Fitting a helical minibinder to a neocarzinostatin family protein

How can a small helical protein hold on to a surface where oily side chains lie right beside charged ones? Covering the oily groups releases water, which is favorable, but a charge stripped of its water needs a new partner. That was the problem posed by this target, a neocarzinostatin family protein from Pseudonocardiaceae. All the structures and binding effects described here came from computation, and none was measured at the bench.

The target sequence: MVNMFGFNAARAGAVCAAVLAATALVGAGYATAAPAAATIKVTPSTGLSDGQTVAVDGAGFTANDKIGVMECGPGDWPNVSCYFPNRSIVVSDGSGDFSTSVVVVSSFTGNSPVDGAPAGAVDCTVAPGCTLRSGSIADNSVFADAVTLGFGG

The starting binder, of 80 residues: MSEEAREEMIRLLEEILEKKPFNIDAVRRAFFRFLMYDYEIGIEIIKRLKKAIAKAKDKEEEKEKMRDALKEFLEELKAL

Folding the sequences together gives this model.
């Protein structure tokens, strides 16, 4: 089973009614598929130039854990071409938050996150574009939805 | 290879090798962790593992060869 840094049916198909904690406090007995999943914010995520440094702020990760952040081409994890040379590894704080930066590129030849095999050339300026992905390196159940990177003006 | 990456790989390899019985699927699930801790070394580990089992005639020989290759690599990392 492979669901690291990627979609799985449980995450992708969830109808998010509200933040889980807030729903529990306000809810009137509604069953919700509230996401307890980690998230990332990428700043900026559009108007990007090749080789630009972006800020990545994560929340909702496991506390005090090693978190990866990596650029990958389009597609469903793990069937993607990823750019390992610029990956960031960061330790989340006691609240499950982190801040780091990543240099993003508009094209690359990438490798499979499954076994590092060559996975092909990627042009991040062509739809559907490249993404920044993040998750716990050791626990494949803890990951954020991918964030699309918009290159060009 | 950073000292932190070396320590993480050693810890991961020891964890895999200490579990009884030896679990090939745990090795395959660890490939991504090898790559994330050190990309070039992770590629080398995975290549050695694939080569070690290429001529295995059955699952028991596959497990033996994989375990032996991992022990060898663990000792190499410790010697750094």
């Amino acid at each position: 089973m492979v669901n690291m840094f990627g979609f799985n049916a449980a995450r992708a198909g969830a109808v998010c009614a509200a933040v889980l904690a807030a729903t529990a406090l306000v809810g009137a007995g509604y069953a919700t598929a509230a996401p307890a999943a980690a998230t990332i914010k990428v700043t900026p995520s559009t108007g990007l130039s090749d080789g630009q440094t972006v800020a990545v702020d994560g929340a909702g990760f496991t506390a005090n854990d090693k978190i990866g952040v990596m650029e990958c081409g389009p597609g469903d994890w793990p069937n993607v071409s990823c750019y390992f040379p610029n990956r960031s590894i960061v330790v989340s704080d006691g609240s499950g938050d982190f801040s780091t930066s990543v240099v993003v590129v508009s094209s690359f030849t990438g490798n499979s996150p499954v076994d590092g095999a060559p996975a092909g050339a990627v042009d991040c300026t062509v739809a559907p574009g490249c993404t920044l992905r993040s998750g716990s390196i050791a626990d494949n159940s803890v990951f954020a939805d991918a964030v699309t990177l918009g290159f060009g003006g | 290879m950073s000292e932190e990456a070396r320590e993480e790989m050693i810890r991961l390899l020891e964890e895999i090798l200490e579990k009884k019985p030896f679990n090939i699927d745990a090795v395959r699930r660890a490939f991504f962790r090898f790559l994330m801790y050190d990309y070039e070394i992770g590629i080398e580990i995975i290549k050695r593992l694939k080569k070690a089992i290429a001529k295995a005639k059955d699952k028991e020989e596959e497990k033996e060869k994989m375990r032996d290759a991992l022990k060898e690599f663990l000792e190499e990392l410790k010697a750094l």

In the starting model, the binder's second helix laid F32, L35 and M36 around the target's F84, with M36 also making a backbone hydrogen bond to target R87. From the third helix, Y39 hydrogen-bonded to target N111 and K50 formed a salt bridge with target D115. A script chose the mutations, which were always in the binder, and each variant was compared with the current lead, initially this starting design.

The first variant, F32Y/R33Y, was predicted to bind far worse. F32 had touched the target's F5, M70, W77, F84 and P113; in a shifted pose, tyrosine kept only F84 and P113. Y33 still met target I137 and A138, as arginine had. Perhaps the hydroxyl at 32 was unwelcome in such oily surroundings.

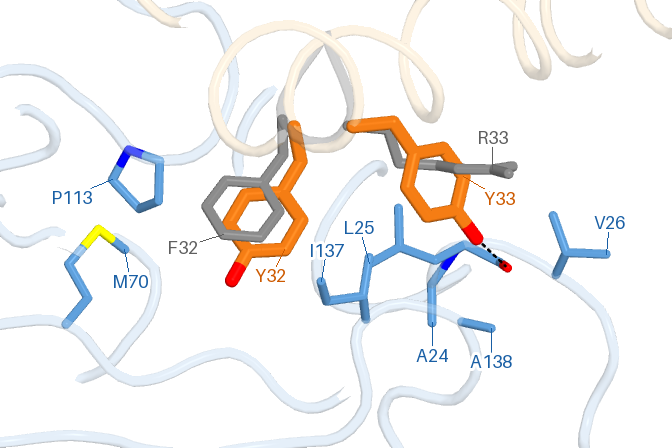
F32Y/R33Y near target M70, P113 and I137, with the old binder laid onto the new pose; old side chains are gray, new ones orange and target residues blue. Each close-up shows one of several predicted models, with close polar atoms joined by dashes; the text goes by what most predictions agree on, which may be fewer bonds.

With L35V/I46P, the modelled interaction became much weaker, and no reliable binding arrangement emerged. L35 had rested on target F84, D115 and G116, and I46 on D115. Valine has a shorter reach, and proline tends to disrupt a helix, so either could have been responsible.

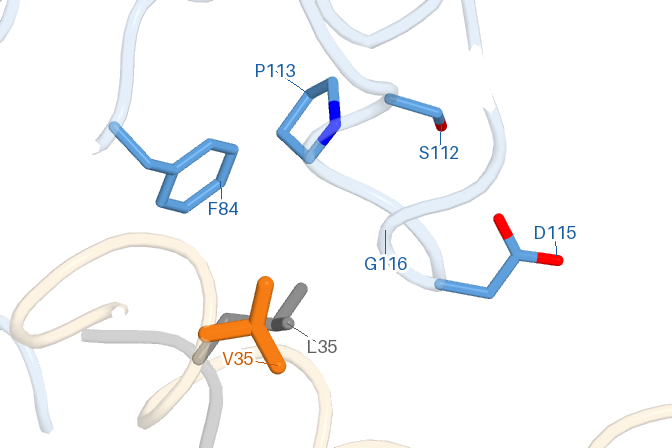
L35V laid onto the earlier pose, beside target F84, D115 and G116.

R33K/M36V was predicted to bind worse. The binder shifted, and K33 kept target I137 but lost A138. V36 preserved the backbone hydrogen bond and picked up target I89, but gave up methionine's packing against M70, F84 and R87, plausibly because it was too short.

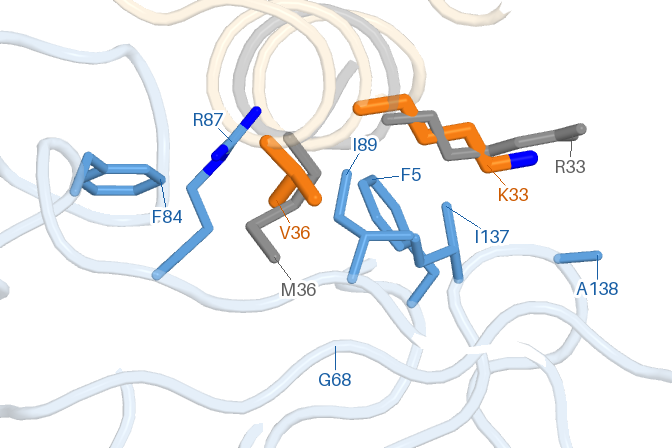
R33K/M36V near target F84, R87, I89 and I137.

F32W/K50V weakened the modelled interaction greatly, leaving the binder's position uncertain. Tryptophan may have been awkward in the space phenylalanine filled, while valine could not replace lysine's salt bridge to target D115.

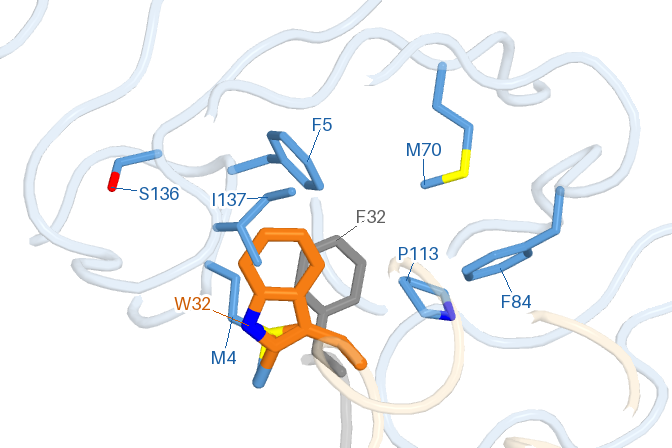
F32W among target F5, M70, F84 and P113.

L35Y/Y37L was predicted to bind far worse, again without a dependable pose. It put a large polar ring where leucine had fitted between target F84 and G116, and removed the ring that had lain against target K66.

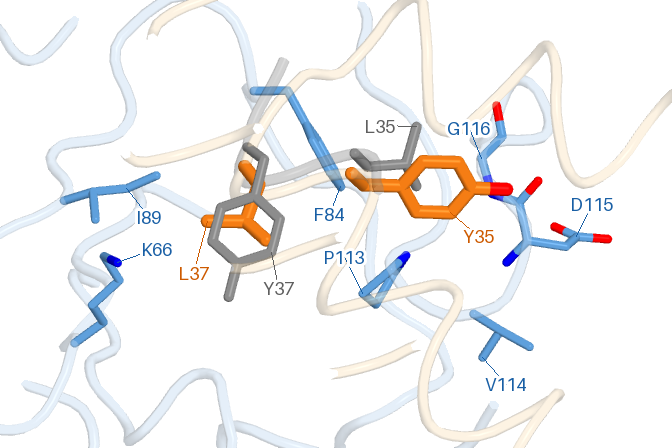
L35Y/Y37L with target K66, F84, D115 and G116.

For L35D/Y39T, the modelled interaction was much weaker and the complex ill defined. Aspartate brought negative charge to a position next to the target's D115, a likely repulsion. Threonine was probably too small to cover target F84 and N111 as tyrosine had.

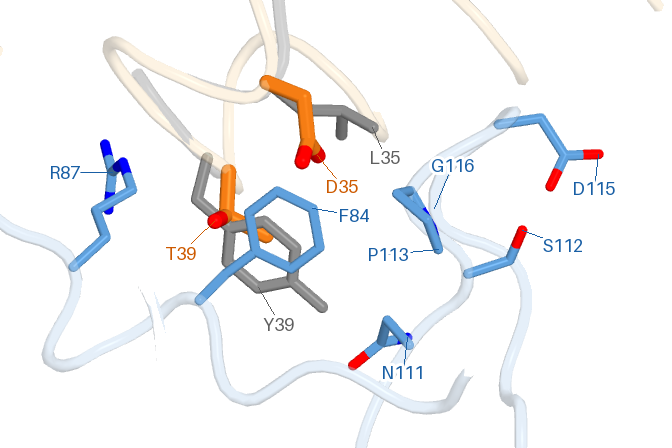
L35D/Y39T laid onto the earlier pose, near target F84, N111 and D115.

E8P/M36N was also predicted to bind far worse, with no trustworthy placement. Proline threatened the first helix where E8 had touched target K66, and asparagine offered a short polar group where methionine had met target M70, F84 and I137.

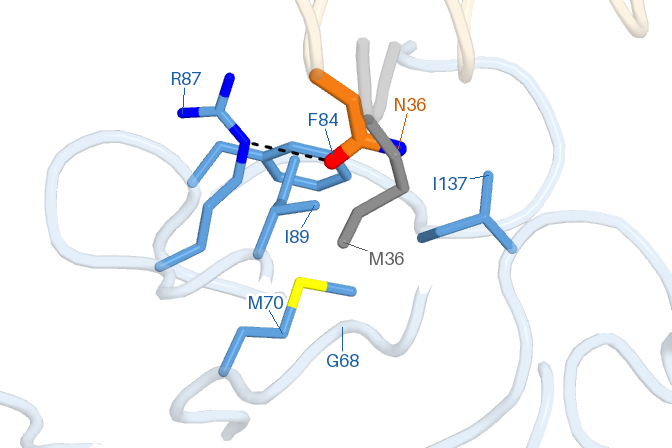
M36N facing target M70, F84, R87 and I137.

L35K/Y39E made the modelled interaction much weaker, and the binder found no clear seat. Lysine might seem a good partner for target D115, but both replaced residues had also covered target F84, and charged groups are poor substitutes for that job.

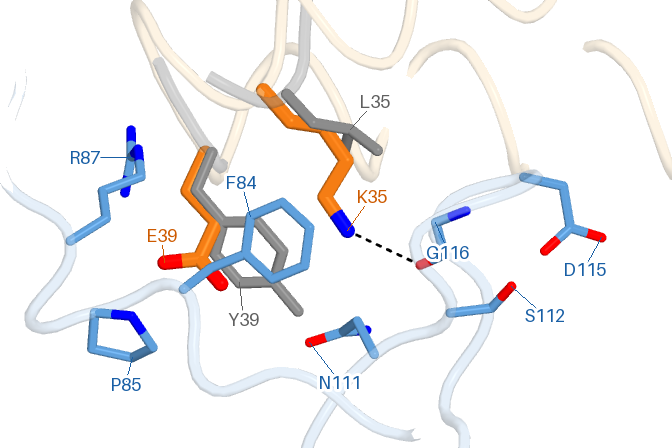
L35K/Y39E around target F84, N111 and D115.

R33L/L35E was predicted to bind far worse and gave no credible pose. Leucine replaced the arginine beside target I137 and A138. The likelier difficulty was glutamate, which brought charge to the spot between oily F84 and acidic D115 on the target.

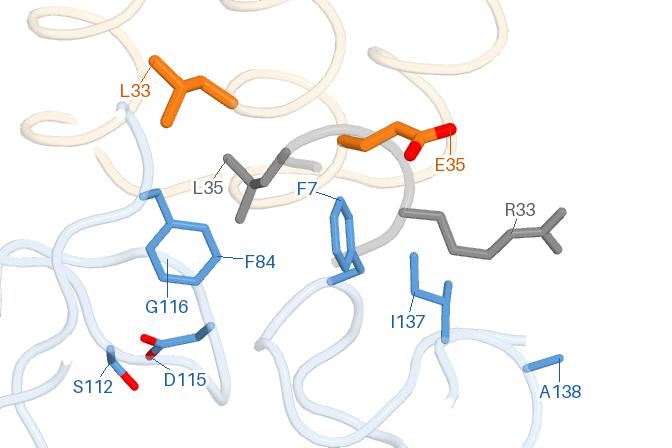
R33L/L35E near target F84, D115, I137 and A138.

With F32I/K50H, the modelled interaction weakened sharply and the docking became uncertain. Isoleucine is hydrophobic but lacks the flat ring that had met target W77 and F84. Histidine, shorter than lysine and mostly neutral, was an unlikely partner for target D115.

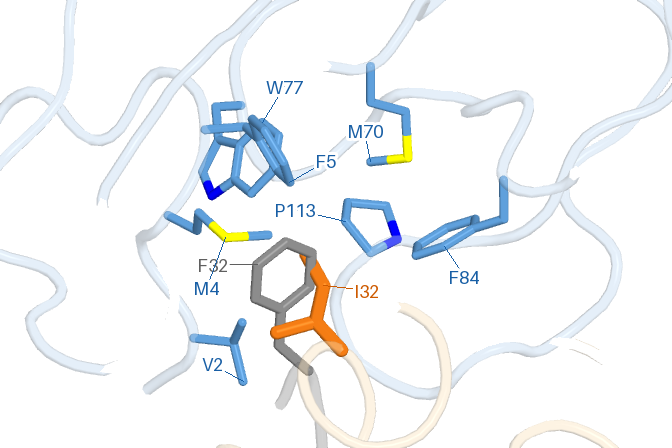
F32I among target M70, W77, F84 and P113.

R33V/M36W was predicted to bind worse. V33 held on to target I137 only. Tryptophan spread onto target G68, V69 and I89 and kept the backbone hydrogen bond, but left F84. As the binder shifted, F32 lost target M70 and F31 lost D115, so the extra bulk may have displaced its neighbors.

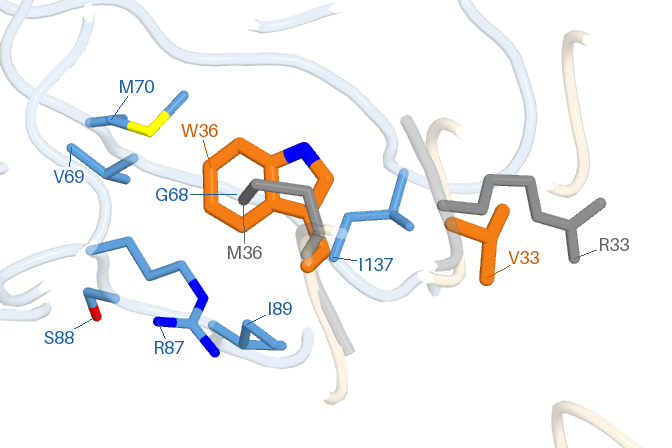
R33V/M36W beside target G68, M70, I89 and I137.

Y39F/I53T strengthened the modelled interaction and became the current lead. Phenylalanine still lay against target F84 and N111, though the hydrogen bond to N111 was gone. Position 53 had no lasting contact with the target before or after. The ring evidently sufficed without its hydroxyl, but the contacts did not reveal which mutation brought the gain.

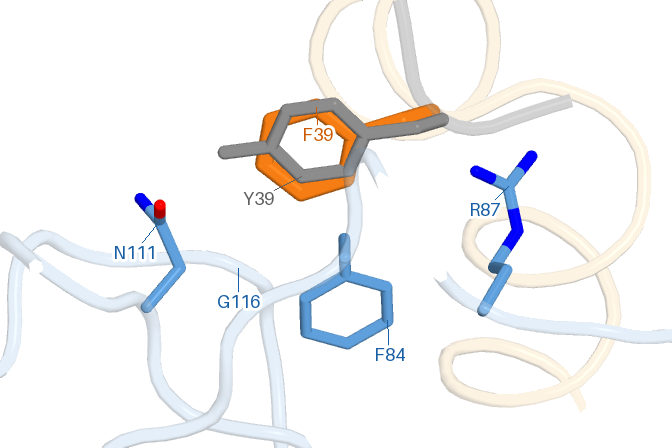
Y39F next to target F84 and N111.

On that new lead, L35R/M36R was predicted to bind far worse, with no convincing complex. Both hydrophobic side chains had covered target F84, and their replacements were charged. Arginine at 36 may also have repelled target R87.

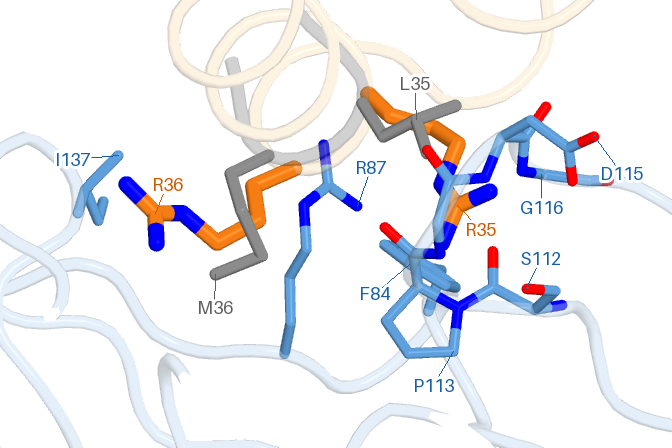
L35R/M36R laid onto the earlier pose, near target F84, R87 and D115.

L35Y/F39E left the modelled interaction much weaker and the pose unresolved. It disturbed the cover over target F84 from both sides, presumably through bulk at 35 and charge at 39.

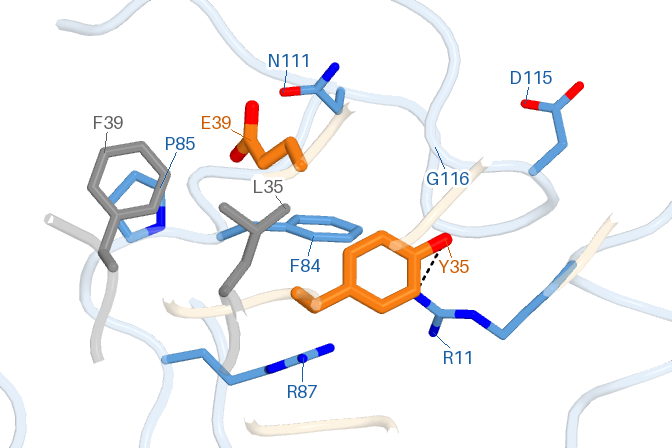
L35Y/F39E around target F84, N111 and G116.

F31Y/R33P was predicted to bind better and took over as the current lead, keeping Y39F/I53T. Y31 lay against target D115 as phenylalanine had. P33 retained target I137 while losing A138, and binder Y37 now reached I137 too. Proline within a helix is usually a liability, and these small contact changes did not clearly explain the gain or assign it to either mutation.

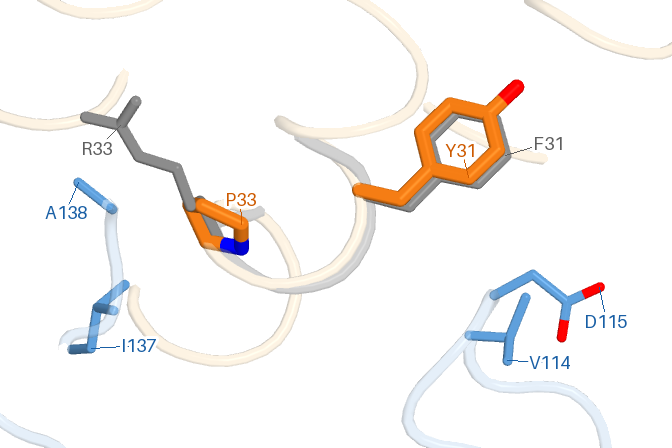
F31Y/R33P near target V114, D115 and I137.

K19A/Y37F left the modelled interaction essentially unchanged, so the lead stayed. Loop position 19 had no persistent target contact either way. F37 kept target I137 and added K66, suggesting that this hydroxyl mattered little.

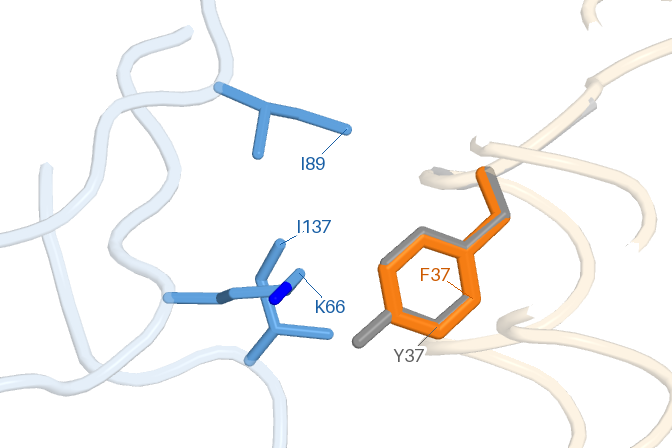
Y37F with target K66, I89 and I137.

P33L/L35M was predicted to bind far worse. L33 still touched target I137, and M35 kept leucine's partners while adding target P113. Binder M36 and Y37, however, both lost I137, although Y37 gained a backbone hydrogen bond to target R87. Looser packing around I137 may have contributed, but it hardly accounted for so large a drop.

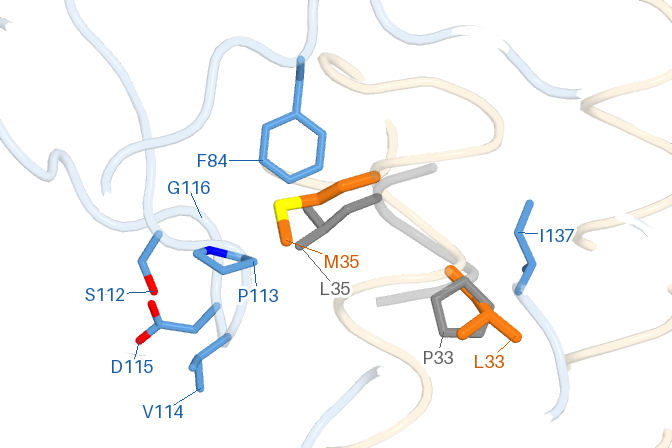
P33L/L35M near target F84, P113, D115 and I137.

With Y31F/F39E, the modelled interaction got weaker. F31 only grazed target V114, where tyrosine had rested on D115, and E39 kept target F84 but lost N111. A pose survived with glutamate at 39, hinting that the mutations at 35 had contributed to the earlier collapses with this residue, although the leads differed.

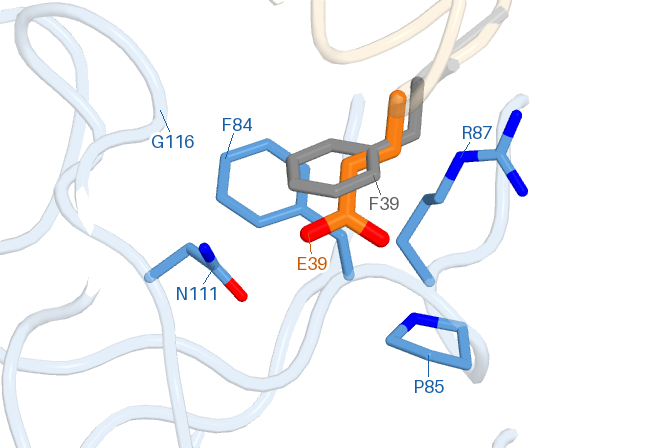
F39E beside target F84, R87 and N111.

F32V/Y37E was predicted to bind worse. Valine abandoned target M70, W77, F84 and P113 and touched only M4. E37 traded target I137 for a salt bridge with K66, but binder E8 lost its own bridge to that lysine, and M36 lost target M70. The new ion pair apparently just replaced an old one while hydrophobic packing fell away.

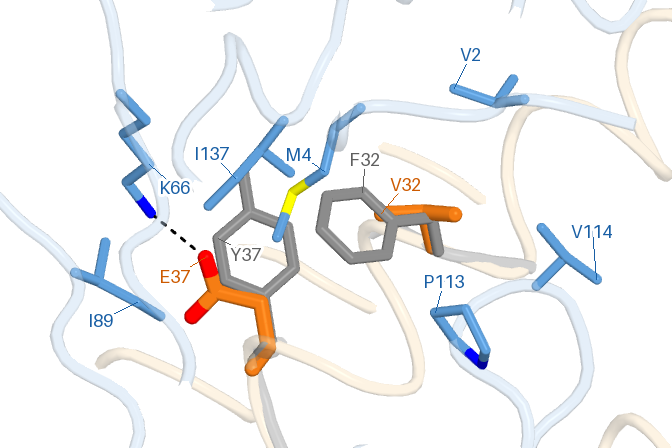
F32V/Y37E near target M4, K66, P113 and I137, with the old binder laid onto the new pose.

The best design overall therefore carried F31Y/R33P/Y39F/I53T. It was predicted to bind far better than the start, with a confidently modelled interface.

Its sequence: MSEEAREEMIRLLEEILEKKPFNIDAVRRAYFPFLMYDFEIGIEIIKRLKKATAKAKDKEEEKEKMRDALKEFLEELKAL

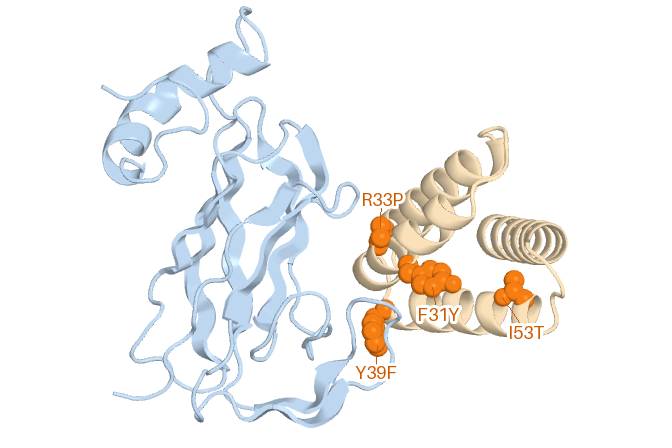
The final complex, with the target pale blue, the binder pale orange and the side chains that differ from the start as orange spheres.

So what did this target want? Because mutations came in pairs, the lessons for single positions remain inferences. The predictions favored a hydrophobic cluster around target F84: phenylalanine at binder position 32, reaching M70, W77 and P113; leucine at 35, beside D115 and G116; methionine at 36, reaching M70 and I137, with its backbone bonded to R87; and an aromatic ring at 39 against N111, phenylalanine in the best design. Every variant that altered 32, 35 or 36 was predicted to bind worse, even with another hydrophobic residue, so shape appeared to matter as well as oiliness.

Around that cluster, the favored design placed Y31, I46 and the positive K50 at target D115, I43 against G116, the negative E8 at K66, and P33 and an aromatic 37 against I137. The predictions argued against bringing charge into the cluster, resizing its side chains, or giving up its packing for a new contact at the edge.